Mutating a minibinder against a bacterial cupin domain

The target, a bacterial cupin domain-containing protein: MQDSFIKLTDFDKSAIYLTDYSGFSEWERHPAGDELVHVIEGETTLVLLNDGIESKNKLLSGEFLVVPQGVWHRFESPKGLKVLTITPPPTEHSIIKPG

The starting binder: LEHLKGRPMPVTRALAELHRRIVNVVRSWEENERKRHESKEAARKVEEDLETLKELVREFIKEAIKAAEEAANQ

The two are predicted to dock like this:
């Protein structure tokens, strides 16, 4: 599912990505900066991990959340999600919950 | 510094308008991306839509920062 993110274009020091997907993503983090997550259609629960503690954030169409630099997160989207992100490379991945 | 609480930021009128414009340009991009291999006009529109998207994203970020600053002052 992580490979479903499509880079649309570069944007300053980041890039704009679009994905249309459902399911549960791997954990990710972006050590170079903050990420903007903007839900275009559908919904997701965006789970952020702070010192091993999960913070679950339900986002509906039109809503957004800024994932702080270096914070592990994952998308839980069983009903389907189309999301636009502004994401600084590189991205670190983990199949296993970090921390 | 405040930890992320997991709540969406407040959606202002300006952000909602930009959201609608972003949705429209993404739809345009999707339509023309499907056709770009068969049509020079579609390929051109793909590039136009990406430029429009970048402008809208820049405005969205500016408004999101403004909304966050106003919320912090409440």
């Amino acid at each position: 599912m992580q490979d479903s993110f499509i880079k649309l274009t570069d944007f300053d020091k980041s890039a704009i990505y679009l994905t249309d997907y459902s399911g549960f993503s791997e954990w990710e983090r972006h050590p170079a900066g903050d990420e903007l997550v903007h839900v275009i259609e559908g919904e997701t629960t965006l789970v952020l991990l702070n010192d091993g503690i999960e913070s679950k954030n339900k986002l509906l169409s039109g809503e957004f959340l800024v994932v702080p630099q270096g914070v592990w997160h994952r998308f839980e989207s069983p009903k389907g999600l189309k999301v636009l992100t502004i994401t600084p490379p590189p991205t670190e991945h983990s199949i296993i919950k970090p921390g | 510094l405040e930890h992320l609480k997991g709540r969406p930021m407040p959606v202002t009128r300006a952000l909602a308008e930009l959201h609608r414009r972003i949705v429209n340009v993404v739809r345009s991009w999707e339509e023309n991306e499907r056709k770009r291999h068969e049509s020079k006009e579609a390929a051109r529109k793909v590039e136009e839509d990406l430029e429009t998207l970048k402008e809208l994203v820049r405005e969205f970020i500016k408004e999101a920062i403004k909304a966050a600053e106003e919320a912090a002052n409440q």

The site was mostly β-strand surface. The binder's N-terminal loop lay near target L59 and F64, its first helix crossed target H38, I40 and L18, and its second helix covered target F11, I16, L84 and I86. Nothing here was measured: all structures and effects on binding are predictions. Each mutant was made from the working design, the best binder up to that point.

Following P8->F, H19->Q, K54->T and I61->Y, predicted binding was reduced. The glutamine kept the hydrogen bond to target H38 but lost the histidine's packing against target H38 and I40, and the threonine no longer reached target T9. Both new aromatic rings found extra contacts, apparently without making up the difference.

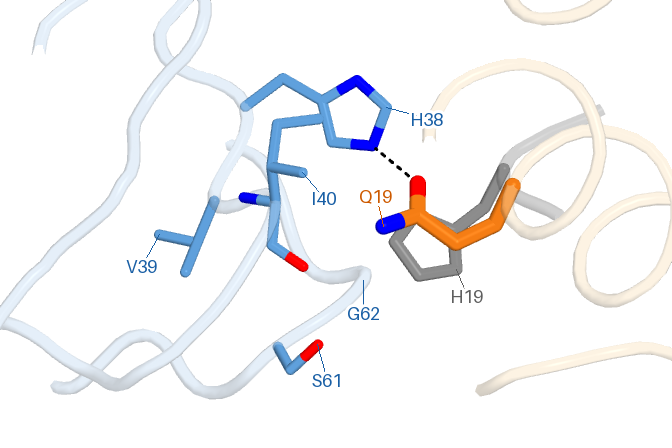
H19->Q beside target H38, I40 and G62, with the old side chain gray, the new one orange and target residues blue. Only one of the repeated predictions is pictured each time, with dashes for its possible hydrogen bonds; the discussion ignores those that don't recur across predictions.

The sequence containing F60->L was predicted to bind more tightly and became the working design. The leucine stayed against target L36 and F64 while letting go of H38. In the loop, binder K5 reached target V66 and binder M9 gained a backbone hydrogen bond to target F64, so the smaller side chain may have let the loop settle.

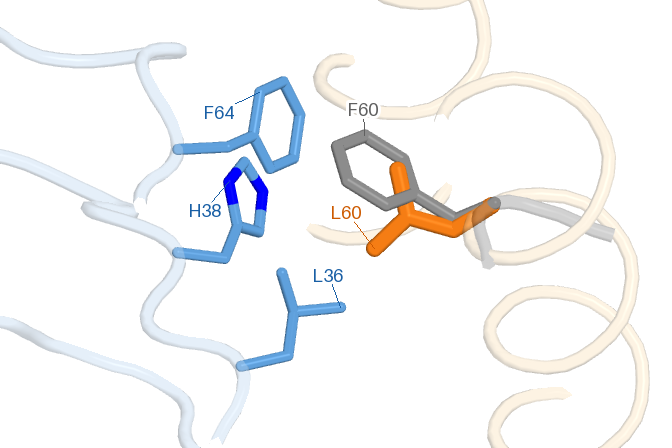
F60->L with target L36, H38 and F64.

For G6->I, P8->G, R58->M and L60->I together, computed binding deteriorated sharply. Binder position 6 lost its backbone hydrogen bond to target V66, position 8 left target N57 and L59, and the isoleucine at 60 missed target L36. Binder K5 also lost its salt bridge to target D34, suggesting a loosened loop.

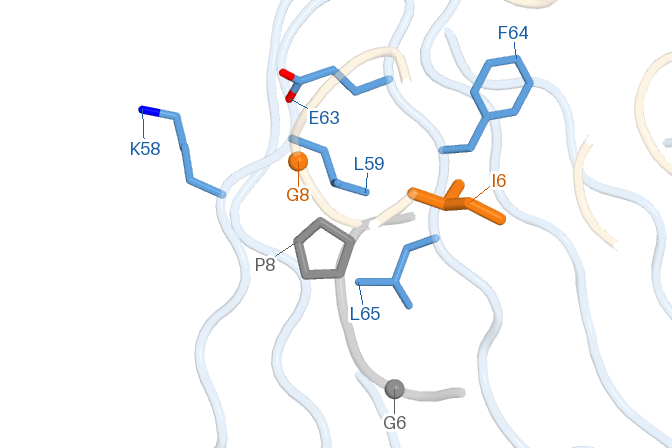
G6->I and P8->G near target L59, E63 and F64, with the old binder laid onto the new pose.

In the L50->M variant, predicted recognition of the target was essentially intact. The longer methionine kept target L8 and added T9, but the extra contact brought no clear benefit, and the leucine stayed.

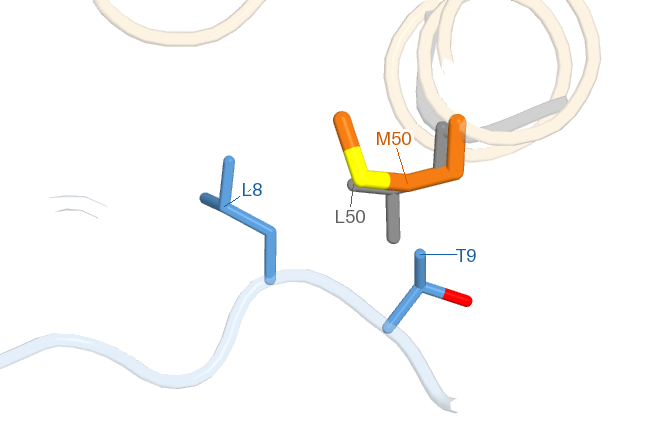
L50->M with target L8 and T9.

The predicted effect of R7->S, P8->G, H19->Y and R58->V was a large reduction in binding. No reliable bound arrangement emerged, so the new contacts could not be read. The proline had rested against target N57 and L59 and the histidine had hydrogen-bonded to target H38, making both plausible losses.

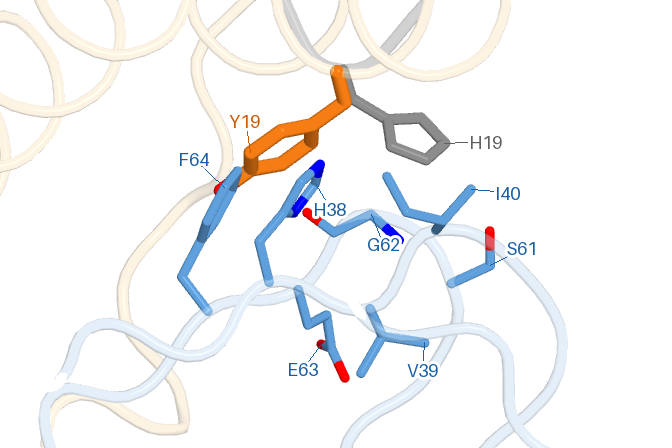
H19->Y near target H38, I40 and G62, with the variant laid onto the earlier design's pose.

With K5->M, G6->Y, P8->W and L60->M, the binder was expected to bind less tightly. The tyrosine reached target L48, L65 and P68, and the tryptophan hydrogen-bonded to target E63. However, the salt bridge to target D34 and the backbone bonds to target V66 and F64 disappeared, and position 60 traded target L36 and F64 for H38. Bulky side chains seemed a poor substitute for backbone pairing.

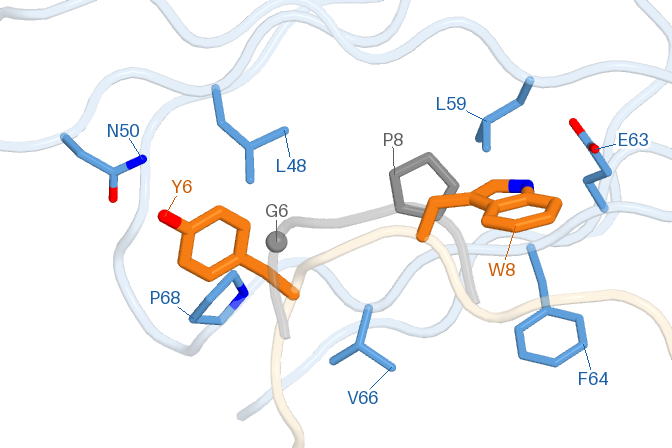
G6->Y and P8->W near target L48, E63 and P68.

Following M9->L, L15->M, V23->L and L50->M, modelled binding weakened. Positions 9 and 15 still met target F64, and the leucine at 23 gained target I40 and E41. Possibly more important, binder H19 moved its hydrogen bond from target H38 to the I40 backbone, and binder L60 lost target L36.

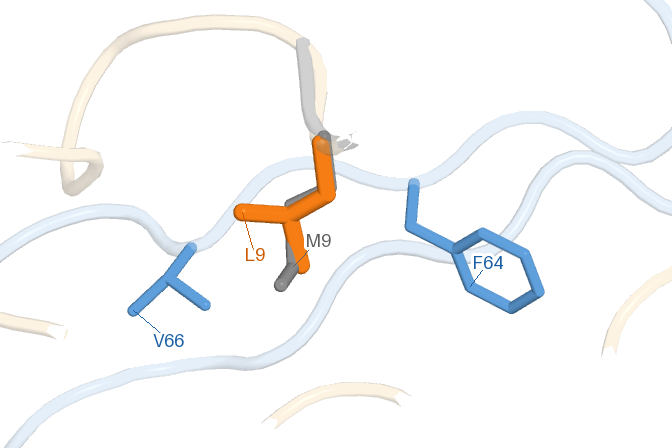
M9->L with target F64 and V66.

The sequence containing P10->G was predicted to bind more loosely. Neither residue held a lasting contact with the target, yet the pose shifted and binder K5 lost target D34 and V66. Proline restricts a backbone and glycine frees it, so the effect probably came through loop shape.

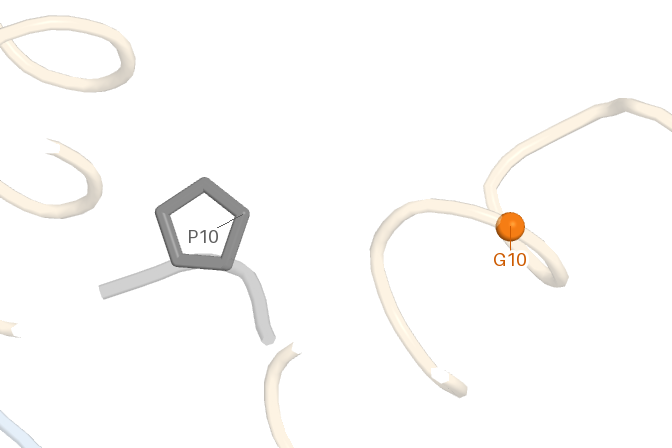
P10->G, with the old binder laid onto the new pose and no target residue near enough to draw.

For K5->P, predicted binding deteriorated. Proline could not replace the lysine's salt bridge to target D34, and the backbone bonds from binder G6 and M9 to target V66 and F64 went too. Binder L1 moved onto target D34 and L36, and binder L4 onto target V66, evidently without compensating.

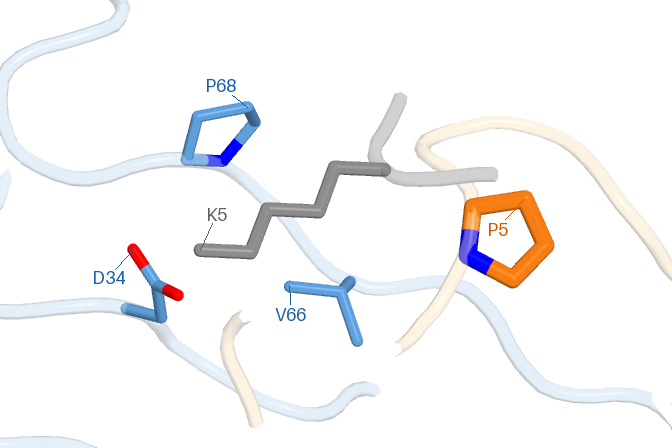
K5->P with target D34, V66 and P68.

In the variant with G6->M, R7->L, P8->K and H19->T, computed recognition was poorer. The lysine hydrogen-bonded to the backbone of target K58, but the loop lost its hold on target D34 and V66. The short threonine neither hydrogen-bonded to target H38 nor reached I40.

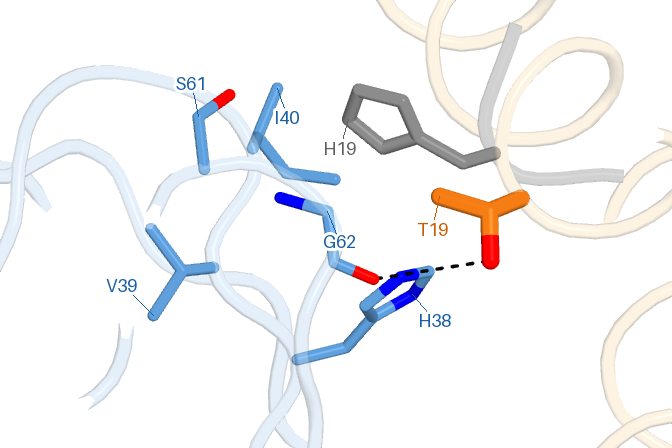
H19->T with target H38, I40 and G62.

The predicted effect of R27->I, E30->F, V57->I and I61->A was about neutral, so none was kept. Position 30 exchanged a salt bridge with target K82 for hydrophobic contact with target I6 and L18. The isoleucine at 57 kept target F11 and I86 but lost I16, and the alanine left F11. Gains and losses may have cancelled.

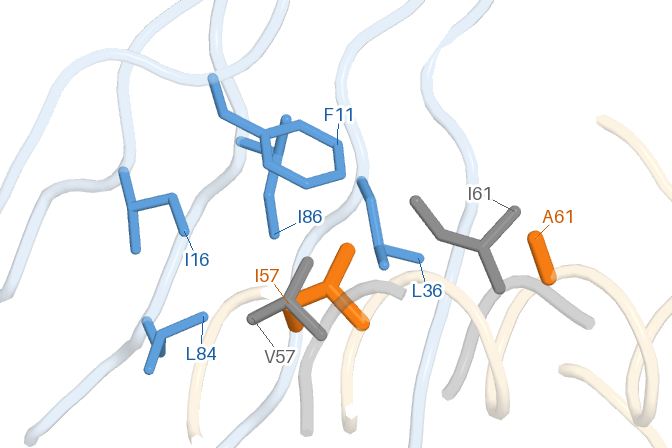
V57->I and I61->A near target F11, I16 and I86.

With V11->L, E30->D, L50->E and V57->R, the binder was expected to bind less tightly. The aspartate preserved the salt bridge to target K82, while position 11 left target E63 and position 50 moved from target L8 to T9. The arginine hydrogen-bonded to target H38 but placed a charge among target F11, L84 and I86, which was probably costly.

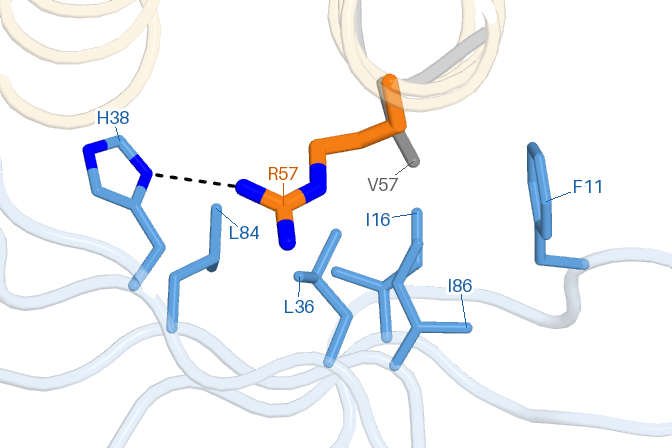
V57->R with target F11, H38, L84 and I86.

Following V23->Y, V26->I, E30->A and L50->G, predicted binding was reduced. The larger residues at 23 and 26 both engaged target I40, while binder H19 lost its packing there and its hydrogen bond to target H38, perhaps through crowding. The alanine gave up target K82, and the glycine, which tends to destabilize helices, gave up target L8.

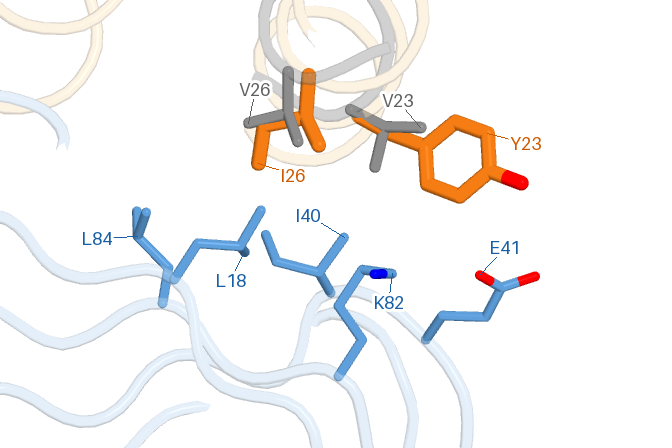
V26->I and V23->Y near target L18, I40 and E41.

The sequence containing K5->M, H19->M, W29->L and R58->Y was predicted to bind far more loosely. The methionines could supply neither the salt bridge to target D34 nor the hydrogen bond to target H38, and the leucine only grazed target L8, where the tryptophan had rested. The tyrosine still met target F11. Weakening several anchors at once may explain the size of the drop.

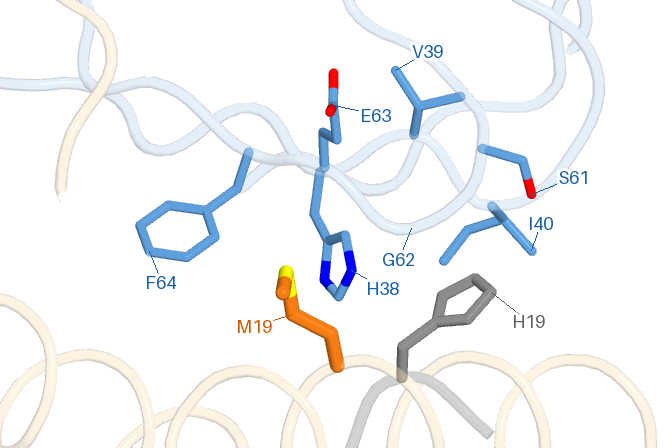
H19->M with target H38, G62 and F64.

For R58->K, modelled binding was about unchanged, and the arginine stayed. Both long, positively charged side chains lay against target F11, so the swap altered little.

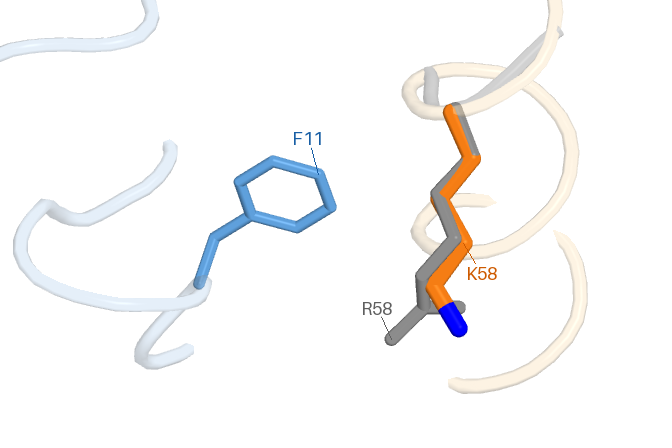
R58->K with target F11.

In the variant with P10->G, L15->A, R27->I and R58->N, predicted recognition was better, and it became the working design. The alanine gave up target F64, the isoleucine had no lasting contact, and the asparagine kept target F11. The pose shifted, with binder L1 and L4 replacing K5 at target D34 and V66, and binder T12 and A14 forming backbone bonds to target F64 and G62. Since P10->G had hurt alone, its effect depended on context. A freer loop and a smaller residue at 15 may have allowed the new alignment, but no single mutation could be credited.

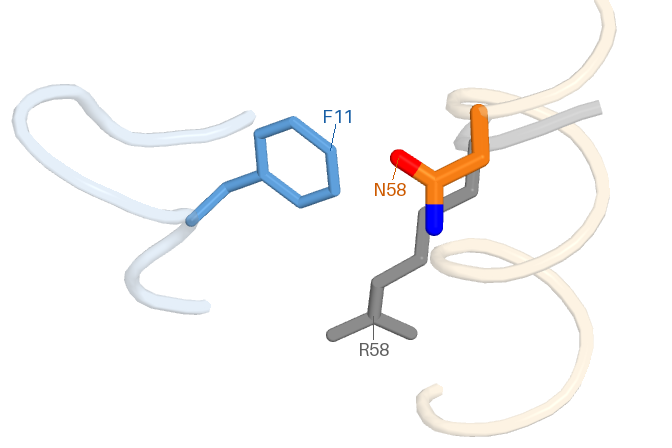
R58->N with target F11.

The predicted effect of G10->F, T12->F, W29->F and A68->N was a reduction in binding. Position 12 kept its backbone bond to target F64 and position 29 kept target L8, while positions 10 and 68 made only glancing contact. Binder M9 moved from target V66 to L48 and P68, and binder H19 and I22 lost their packing against target H38, so the new rings may have disturbed the fit.

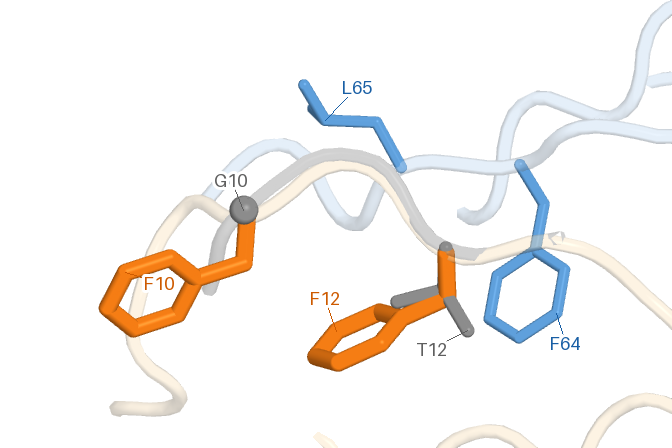
T12->F and G10->F with target F64 and L65.

The best design overall carried P10->G, L15->A, R27->I, R58->N and F60->L, and was predicted to bind far better than the start, with a confidently modelled interface: LEHLKGRPMGVTRAAAELHRRIVNVVISWEENERKRHESKEAARKVEEDLETLKELVNELIKEAIKAAEEAANQ

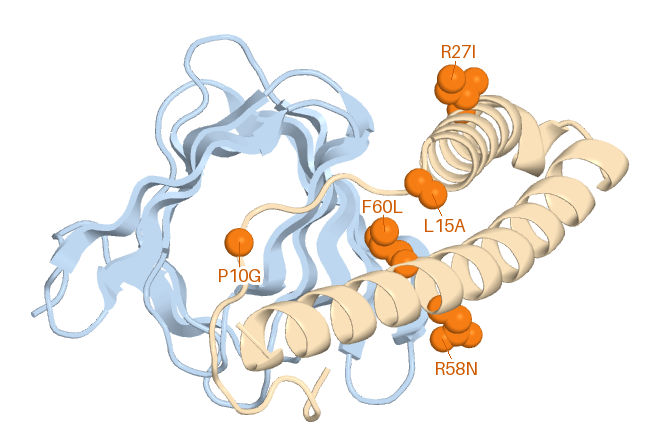
The final complex, with the target pale blue, the binder pale orange and side chains that differ from the start as orange spheres.

For this target, the predictions favored a loop pairing its backbone with target G62 and F64. In the final binder T12 and A14 did that, supported by R13 in a salt bridge with target E63 and by nonpolar L1, L4 and M9 near target L36, V66 and F64. At binder position 60, leucine was preferred to phenylalanine. Histidine at 19, hydrogen-bonded to target H38, looked worth keeping, since every mutant replacing it fared worse, though always alongside other mutations.

The helices supplied mostly hydrophobic cover: binder V26 on target L18, W29 and L50 on target L8, and L53, V57 and I61 over the patch of target F11, I16, L84 and I86. Binder E30 paired with target K82, although a mutant with phenylalanine there held level. The predictions argued against putting charge into the hydrophobic patch, crowding target I40, or adding bulky loop residues at the expense of backbone hydrogen bonds.